# Shaping a nanobody against a bacterial PIN domain

An exposed phenylalanine projects from a helix of the target, a PIN domain from Gammaproteobacteria. Around its ring lie other hydrophobic side chains, a polar stretch of serine and histidine, and a loop bearing a proline. The binder is a nanobody of 120 residues.

Target sequence: MIDYILDTNICIYVVKKKPITAFSRFSHIPSCHMAISVITYGELLYGANKSQYRHKSLSVLNNFIALTQVIQIDKNVAKHYGEIKADLSKKGQIISDNDLWIAAHVRSLDATLVSNNLKEFERVQGLKTENWVE

Starting nanobody: QVQLQESGGGLVQAGGSLRLSCAASGSTGRLYFAGWYRQAPGKQRELVAAINIRDWTAYANSVKGRFTISRDNAANTVYLQMNSLKPEDTAVYYCNVSYLVTPSRTRPYWGQGTQVTVSS

Backbone model:
């Protein structure tokens, strides 16, 4: 059962081991209980492909993925996306499309989103969040 | 039940070295995570070195380059090599080790602590 879904920034903090507490939190949780959204994986791949050290960056990403898992979006996630987007639109509280898909993905699984930027995600009703970098 | 025994602490002059050991007794699973924490008087306990099941290691900035965590699975022992010791490293050092009980569940254990004192 997936308990935690990590956003892009948290993945970077874990890989860089700064702070050590993010690495510790990641390392205490069995890999079968952690995941990243395919949206997050796409963002990490973009960062790696645009790096001047592309080959090394892709290798580091592959090693990180081996310690967790990448999960796909399905039509249940799309249902959550539509609900969240409609709710936020009524409130005039727009968030980015990638963050919206990630929030929908996490909420559809009743998992906890791990992020160091909770300001936007706190707008999403029914989304559980934690910050491993504080 | 698993019990952890720390050893290797003591008094050392600044610039010196110590090697801490944390040996597990009892029936363990595979080592999933190990960390060395330290606590100086009046301070909060802080994680200074960690190693996971894939041998990824991490260090606090205050000890990076001076401390090395390692493990010996055959001996069920985790080590902390401490070089270039400073008076600021004076603290009680605790090991924390988690073992896999099942593929999806871990169980943590703590040692009793060992005193490290670094004199000027």
């Amino acid at each position: 059962m997936i308990d935690y879904i990590l956003d892009t920034n948290i993945c970077i903090y874990v890989v860089k081991k700064k702070p050590i507490t993010a690495f510790s939190r990641f390392s205490h949780i069995p890999s079968c209980h952690m995941a990243i959204s395919v949206i997050t994986y796409g963002e990490l791949l973009y960062g790696a492909n645009k790096s001047q050290y592309r080959h090394k960056s892709l290798s580091v990403l592959n090693n990180f993925i081996a310690l967790t898992q990448v999960i796909q979006i399905d039509k249940n996630v799309a249902k959550h996306y539509g609900e969240i987007k409609a709710d936020l639109s009524k409130k005039g509280q727009i968030i980015s499309d990638n963050d919206l898909w990630i929030a929908a993905h996490v909420r559809s699984l009743d998992a906890t989103l791990v992020s160091n930027n909770l300001k936007e995600f706190e707008r999403v009703q029914g989304l559980k969040t934690e910050n491993w970098v504080e | 039940q698993v019990q952890l025994q720390e050893s290797g602490g003591g008094l050392v002059q600044a610039g010196g070295s110590l090697r801490l050991s944390c040996a597990a007794s009892g029936s363990t699973g595979r080592l999933y995570f190990a960390g060395w924490y330290r606590q100086a008087p009046g301070k909060q306990r802080e994680l200074v070195a960690a190693i996971n099941i894939r041998d990824w290691t991490a260090y606090a900035n205050s000890v990076k380059g001076r401390f090395t965590i390692s493990r010996d699975n055959a001996a069920n022992t985790v080590y902390l090599q401490m070089n270039s010791l400073k008076p600021e490293d004076t603290a009680v050092y605790y090991c924390n080790v988690s073992y896999l009980v099942t593929p999806s569940r871990t169980r943590p254990y703590w040692g009793q602590g060992t005193q490290v004192t670094v004199s000027s």

All structures and binding outcomes here are computational estimates, and none has been measured. Residues are numbered sequentially along each chain, not by an antibody scheme.

At the start, the nanobody's second binding loop, CDR2, surrounds target Phe23 with Ala50, Asn52, Trp56 and Ala58. CDR1 lies along the target from Ser24 to Ser31, and CDR3 reaches target His33. Each design is built on and compared with the best one so far, called the template.

## Tyrosine in place of Asn52

The predicted effect of tyrosine in place of Asn52 on binding is strongly negative. The CDR2 asparagine rests against target Phe23, whereas the variant cannot be placed reliably on the target. A large ring may simply not fit here.

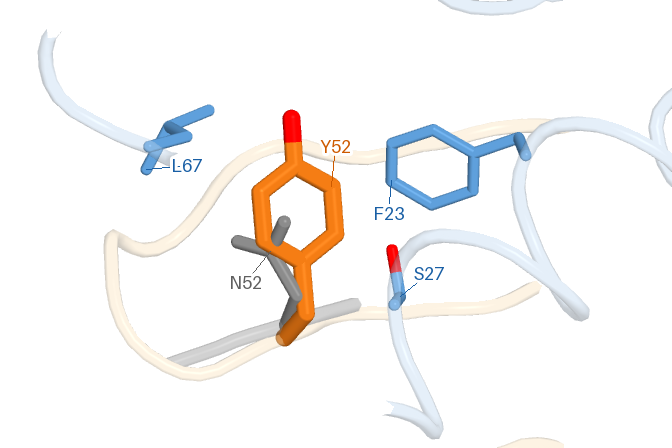
Tyrosine (orange) in place of Asn52 (gray), overlaid on the template's pose, with target Phe23, Ser27 and Leu67 in blue. Each close-up shows one of several predicted models, with close polar atoms joined by dashes; the discussion ignores those that don't recur across predictions.

## Lysine in place of Thr57

With lysine in place of Thr57 in CDR2, the modelled interaction is preserved. Threonine makes a backbone hydrogen bond to target Lys17, which the new lysine only grazes. That bond appears to matter little, and the template stays.

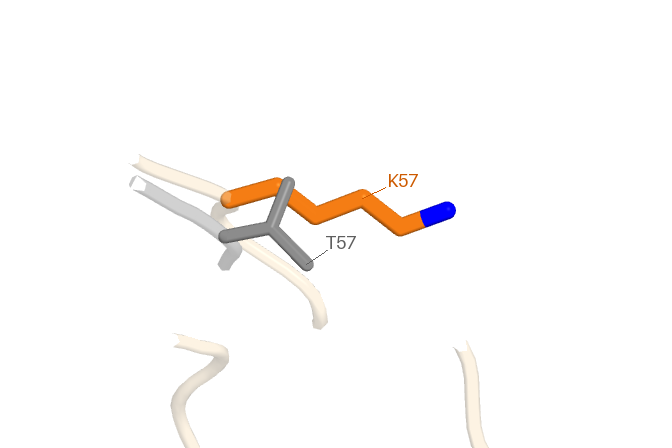
Lysine in place of Thr57, with no target residue near enough to draw.

## Serine in place of Asn52, lysine in place of Ser104

With serine in place of Asn52 and lysine in place of Ser104, affinity is estimated to be far lower than the template's. Originally, Asn52 touches target Phe23 and Ser104, in CDR3, makes a backbone hydrogen bond to target His33. The variant has no dependable bound arrangement, and neither change can be blamed alone.

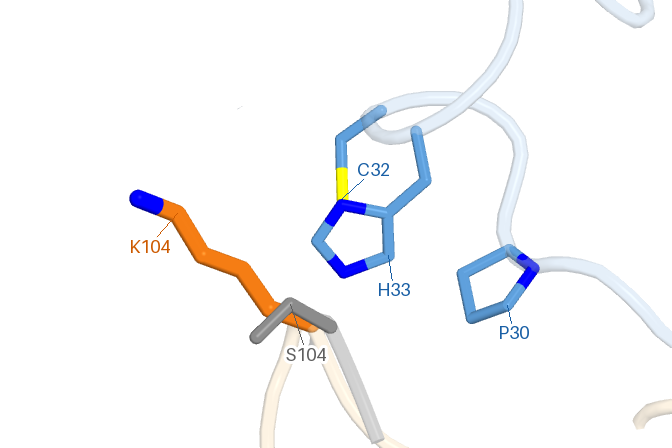
Lysine in place of Ser104, beside target Pro30, Cys32 and His33.

## Tyrosine in place of Phe33, threonine in place of Ser98

Carrying tyrosine in place of Phe33 and threonine in place of Ser98, the binder forms a stronger predicted interaction than the template. The CDR1 ring still lies against target Ser24, Ser27 and His28, and now hydrogen-bonds to Ser24, presumably through its added hydroxyl. In CDR3, position 98 brushes target His28 as before, while Thr106 gains contact with target Pro30. The new bond is a plausible contributor, but the changes are not tested separately. Both enter the template.

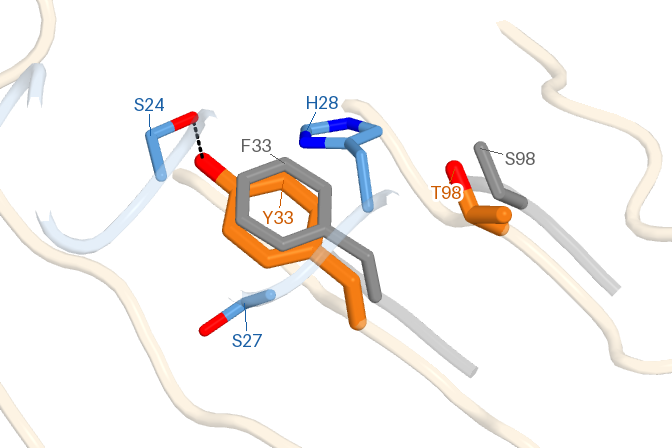
Tyrosine in place of Phe33 and threonine in place of Ser98, with target Ser24, Ser27 and His28.

## Leucine in place of Ser104, phenylalanine in place of Arg105

Once CDR3 has leucine in place of Ser104 and phenylalanine in place of Arg105, the binder is expected to bind much more loosely. Leucine keeps the backbone bond to target His33 and adds contact with Cys32, while phenylalanine loses arginine's faint touch on target Pro30. These small differences do not explain so large a decline.

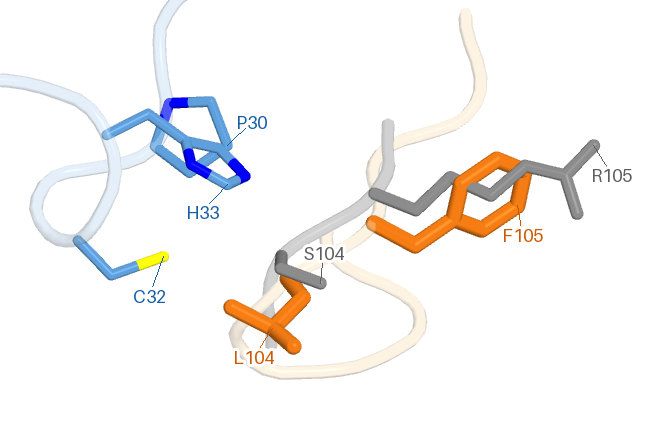
Leucine in place of Ser104 and phenylalanine in place of Arg105, with target Pro30, Cys32 and His33.

## Histidine in place of Asn96

The computed effect of histidine in place of Asn96 is neutral. The CDR3 asparagine scarcely reaches target His28, whereas histidine hydrogen-bonds to it. Polar groups give up water to pair with each other, which may cancel the gain. The template keeps Asn96.

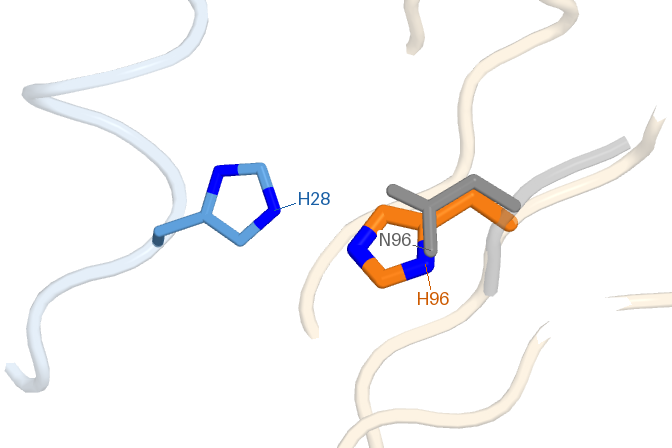
Histidine in place of Asn96, beside target His28.

## Lysine in place of Thr57, on the Tyr33 and Thr98 template

With lysine in place of Thr57 on the newer template, the predicted interaction is again preserved. The backbone bond to target Lys17 once more gives way to a glancing contact, and Thr57 is retained.

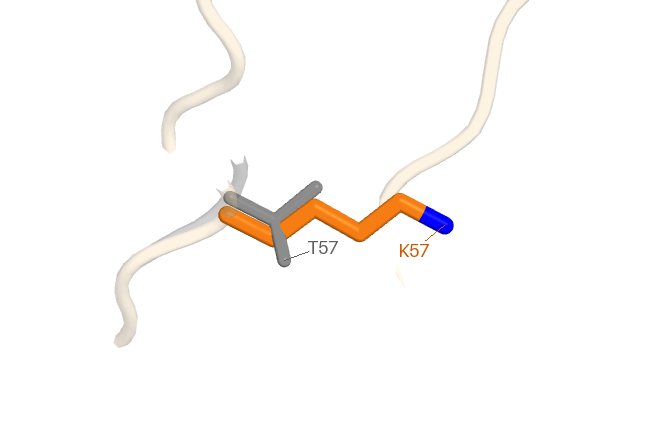
Lysine in place of Thr57, with no target residue close enough to show.

## Serine in place of Asn96

With serine in place of Asn96, estimated affinity is close to the template's. The shorter side chain loses the marginal contact with target His28. Since asparagine, histidine and serine fare alike, this position seems to contribute little, and the template stands.

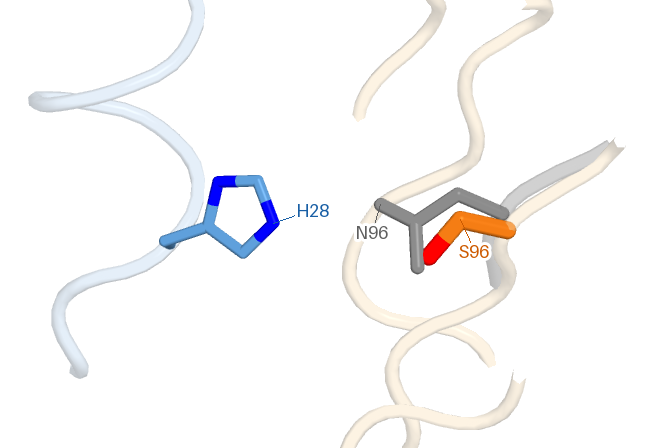
Serine in place of Asn96, with target His28.

## Valine in place of Ile53

Carrying valine in place of Ile53, the binder forms a stronger modelled interaction than the template. The CDR2 isoleucine has no consistent target contact, but valine lightly touches target Leu67. Elsewhere, binder Leu100 settles against target Pro30. Removing one carbon may let the loops seat differently, making the benefit indirect. Val53 is carried forward.

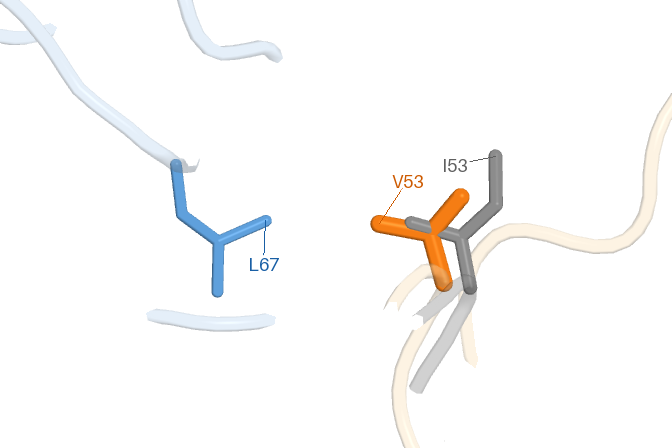
Valine in place of Ile53, near target Leu67.

## Glutamine in place of Tyr32

Once CDR1 has glutamine in place of Tyr32, the binder is predicted to bind more tightly. Tyrosine covers target Ser27 through Pro30 and hydrogen-bonds to the backbone of Ile29 and Ser31. Glutamine leans on target His28 and bonds to the backbone of Ser27 and Ile29. Backbone groups often lack partners where a helix ends, and a flexible amide may meet them better than a rigid ring does. Gln32 joins the template.

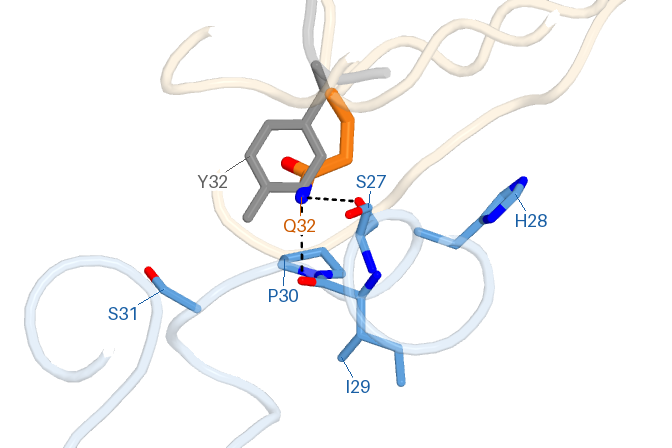
Glutamine in place of Tyr32, with target Ser27, His28, Ile29, Pro30 and Ser31.

## Phenylalanine in place of Val53, tryptophan in place of Ala58

The predicted effect of phenylalanine in place of Val53 and tryptophan in place of Ala58 is strongly negative. Phenylalanine presses on target Phe26 and Leu67, while tryptophan keeps alanine's contacts with target Ile20 and Phe23 but loses Lys17. Binder Asn52 gains a hydrogen bond to target Ser27, and binder Trp56 reaches target Val14.

However, binder Tyr33 loses both its bond and its packing with target Ser24, and binder Ala50 leaves target Phe23. The combined bulk in CDR2 probably shifts the binder out of its seat.

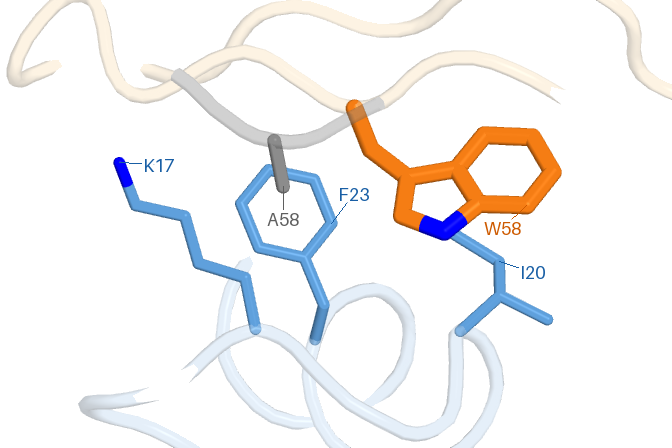
Tryptophan in place of Ala58, with target Lys17, Ile20 and Phe23.

## Alanine in place of Thr98

With alanine in place of Thr98, the modelled interaction is weakened. In the current template, threonine sits against target His28, which alanine hardly reaches. The branched side chain likely fills useful space, and it stays.

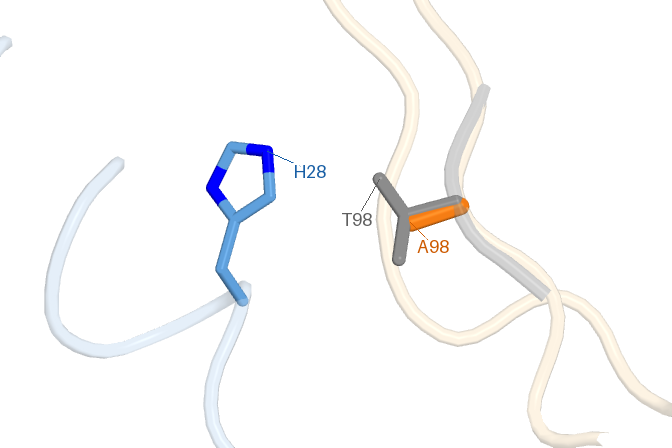
Alanine in place of Thr98, beside target His28.

## Tyrosine in place of Gln32, valine in place of Ser104

With tyrosine in place of Gln32 and valine in place of Ser104, estimated affinity falls far below the template's. Tyrosine resumes its earlier contacts, giving up the bond to the backbone of target Ser27. Valine keeps the backbone bond to target His33 and adds contact with Cys32, but binder Leu100 loses target Pro30. Undoing the glutamine change probably explains part of the loss, and valine's share is unknown.

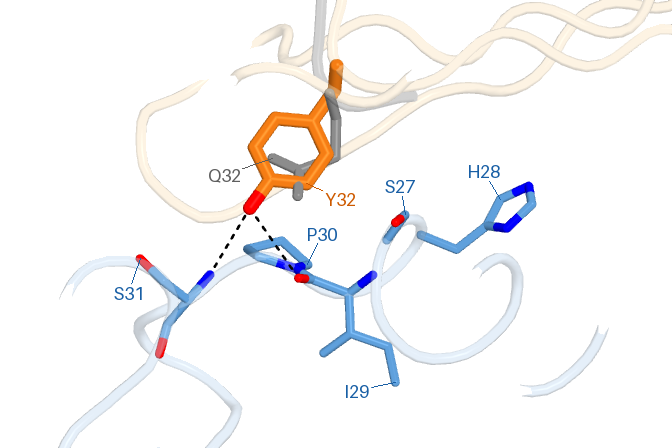
Tyrosine in place of Gln32, along target Ser27 through Ser31.

## Tryptophan in place of Tyr33

Carrying tryptophan in place of Tyr33, the binder forms a far weaker predicted interaction than the template. The larger ring keeps tyrosine's packing partners and adds target Phe23, but hydrogen-bonds to His28 instead of Ser24. Binder Asn52 also gains a bond to target Ser27. Tyrosine's size and its bond to Ser24 appear to be worth more than the added contacts.

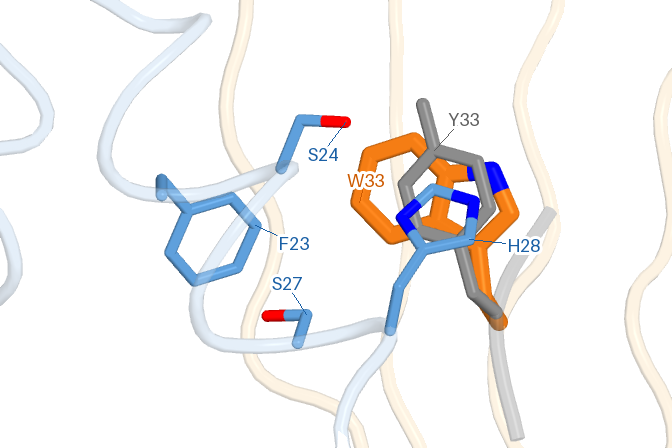
Tryptophan in place of Tyr33, with target Phe23, Ser24, Ser27 and His28.

## Methionine in place of Trp56, glycine in place of Ala58

Once CDR2 has methionine in place of Trp56 and glycine in place of Ala58, the binder is expected to bind about as before. Tryptophan spans target Phe23, Asn63, Phe64 and Leu67, of which methionine keeps only Phe23. Glycine merely skims alanine's partners, target Lys17, Ile20 and Phe23. Binder Asn52 gains a bond to target Ser27, but that bond also appears in much poorer designs, so the contacts leave this tolerance unexplained. The template is unchanged.

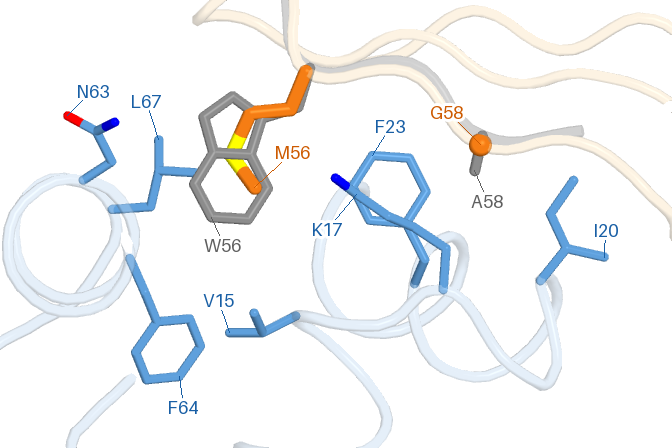
Methionine in place of Trp56 and glycine in place of Ala58, with target residues including Lys17, Ile20, Phe23 and Leu67.

## Aspartate in place of Asn52

The computed effect of aspartate in place of Asn52 is strongly negative. Both side chains lie against target Phe23, and their shapes are nearly identical. The likely cost is the partial burial of a negative charge beside a hydrophobic ring.

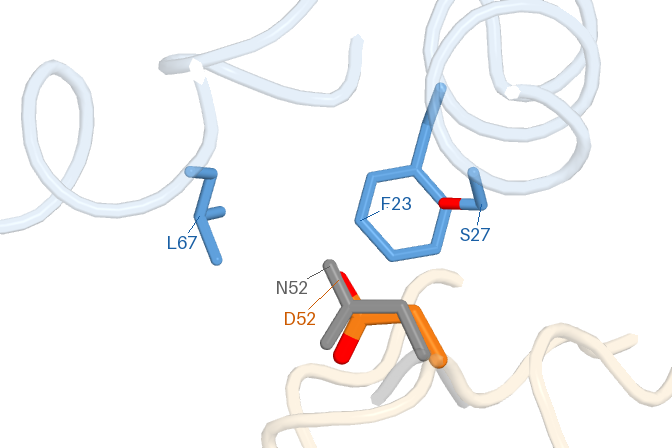
Aspartate in place of Asn52, with target Phe23, Ser27 and Leu67.

## Methionine in place of Ile51, lysine in place of Asn52

With methionine in place of Ile51 and lysine in place of Asn52, the predicted interaction is greatly weakened. In the template's CDR2, Ile51 grazes target Phe23 and Asn52 rests on it. The variant's placement is too uncertain to assign contacts. The result fits a need for a compact, neutral amide at position 52, although methionine may share the blame.

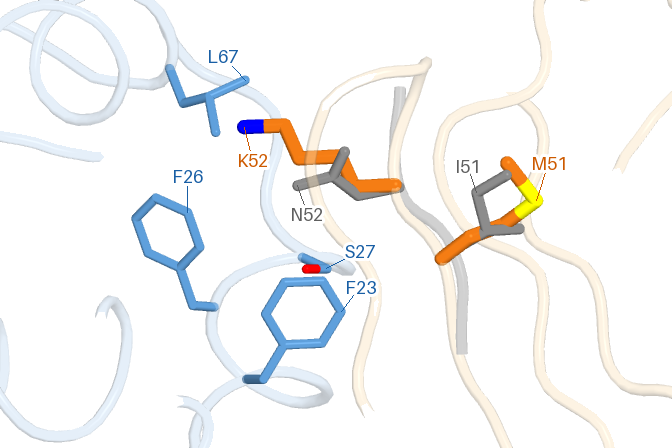
Methionine in place of Ile51 and lysine in place of Asn52, overlaid on the template's pose, with target Phe23, Phe26, Ser27 and Leu67.

## The resulting nanobody

The best design is the template established by glutamine in place of Tyr32, which also carries Tyr33, Val53 and Thr98. Its predicted binding is far better than the starting nanobody's, and confidence in its modelled interface is moderate.

Final sequence: QVQLQESGGGLVQAGGSLRLSCAASGSTGRLQYAGWYRQAPGKQRELVAAINVRDWTAYANSVKGRFTISRDNAANTVYLQMNSLKPEDTAVYYCNVTYLVTPSRTRPYWGQGTQVTVSS

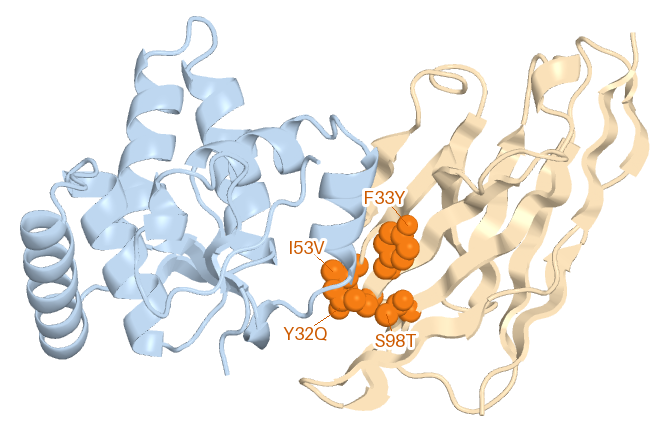
The final complex, with the target pale blue, the binder pale orange and the side chains that differ from the start as orange spheres.

## What this target wants from a binder

Along the target's polar stretch from Ser24 to Ile29, the predictions favor well-placed, neutral polar side chains. Binder Gln32 bonds to the backbone, Tyr33 lies on the helix and bonds to target Ser24, and Thr98 supports target His28. Beyond them, binder Leu100 and Thr106 meet target Pro30, and binder Ser104 makes a backbone bond to target His33.

Around target Phe23, the predictions favor asparagine at binder position 52 and the modest bulk of valine at 53. Binder Leu47, Ala50, Arg54, Trp56 and Ala58 cover the hydrophobic patch of target Ile20, Phe23 and Leu67, though smaller residues at 56 and 58 are tolerated together. Binder positions 57 and 96 accept the substitutions tried.

The predictions argue against replacing Asn52, enlarging Tyr33 or trimming Thr98 to alanine. They also disfavor paired aromatics at 53 and 58 and every design that replaces Ser104, although that evidence comes only from combined changes. On this surface, fit appears to count for more than added contact.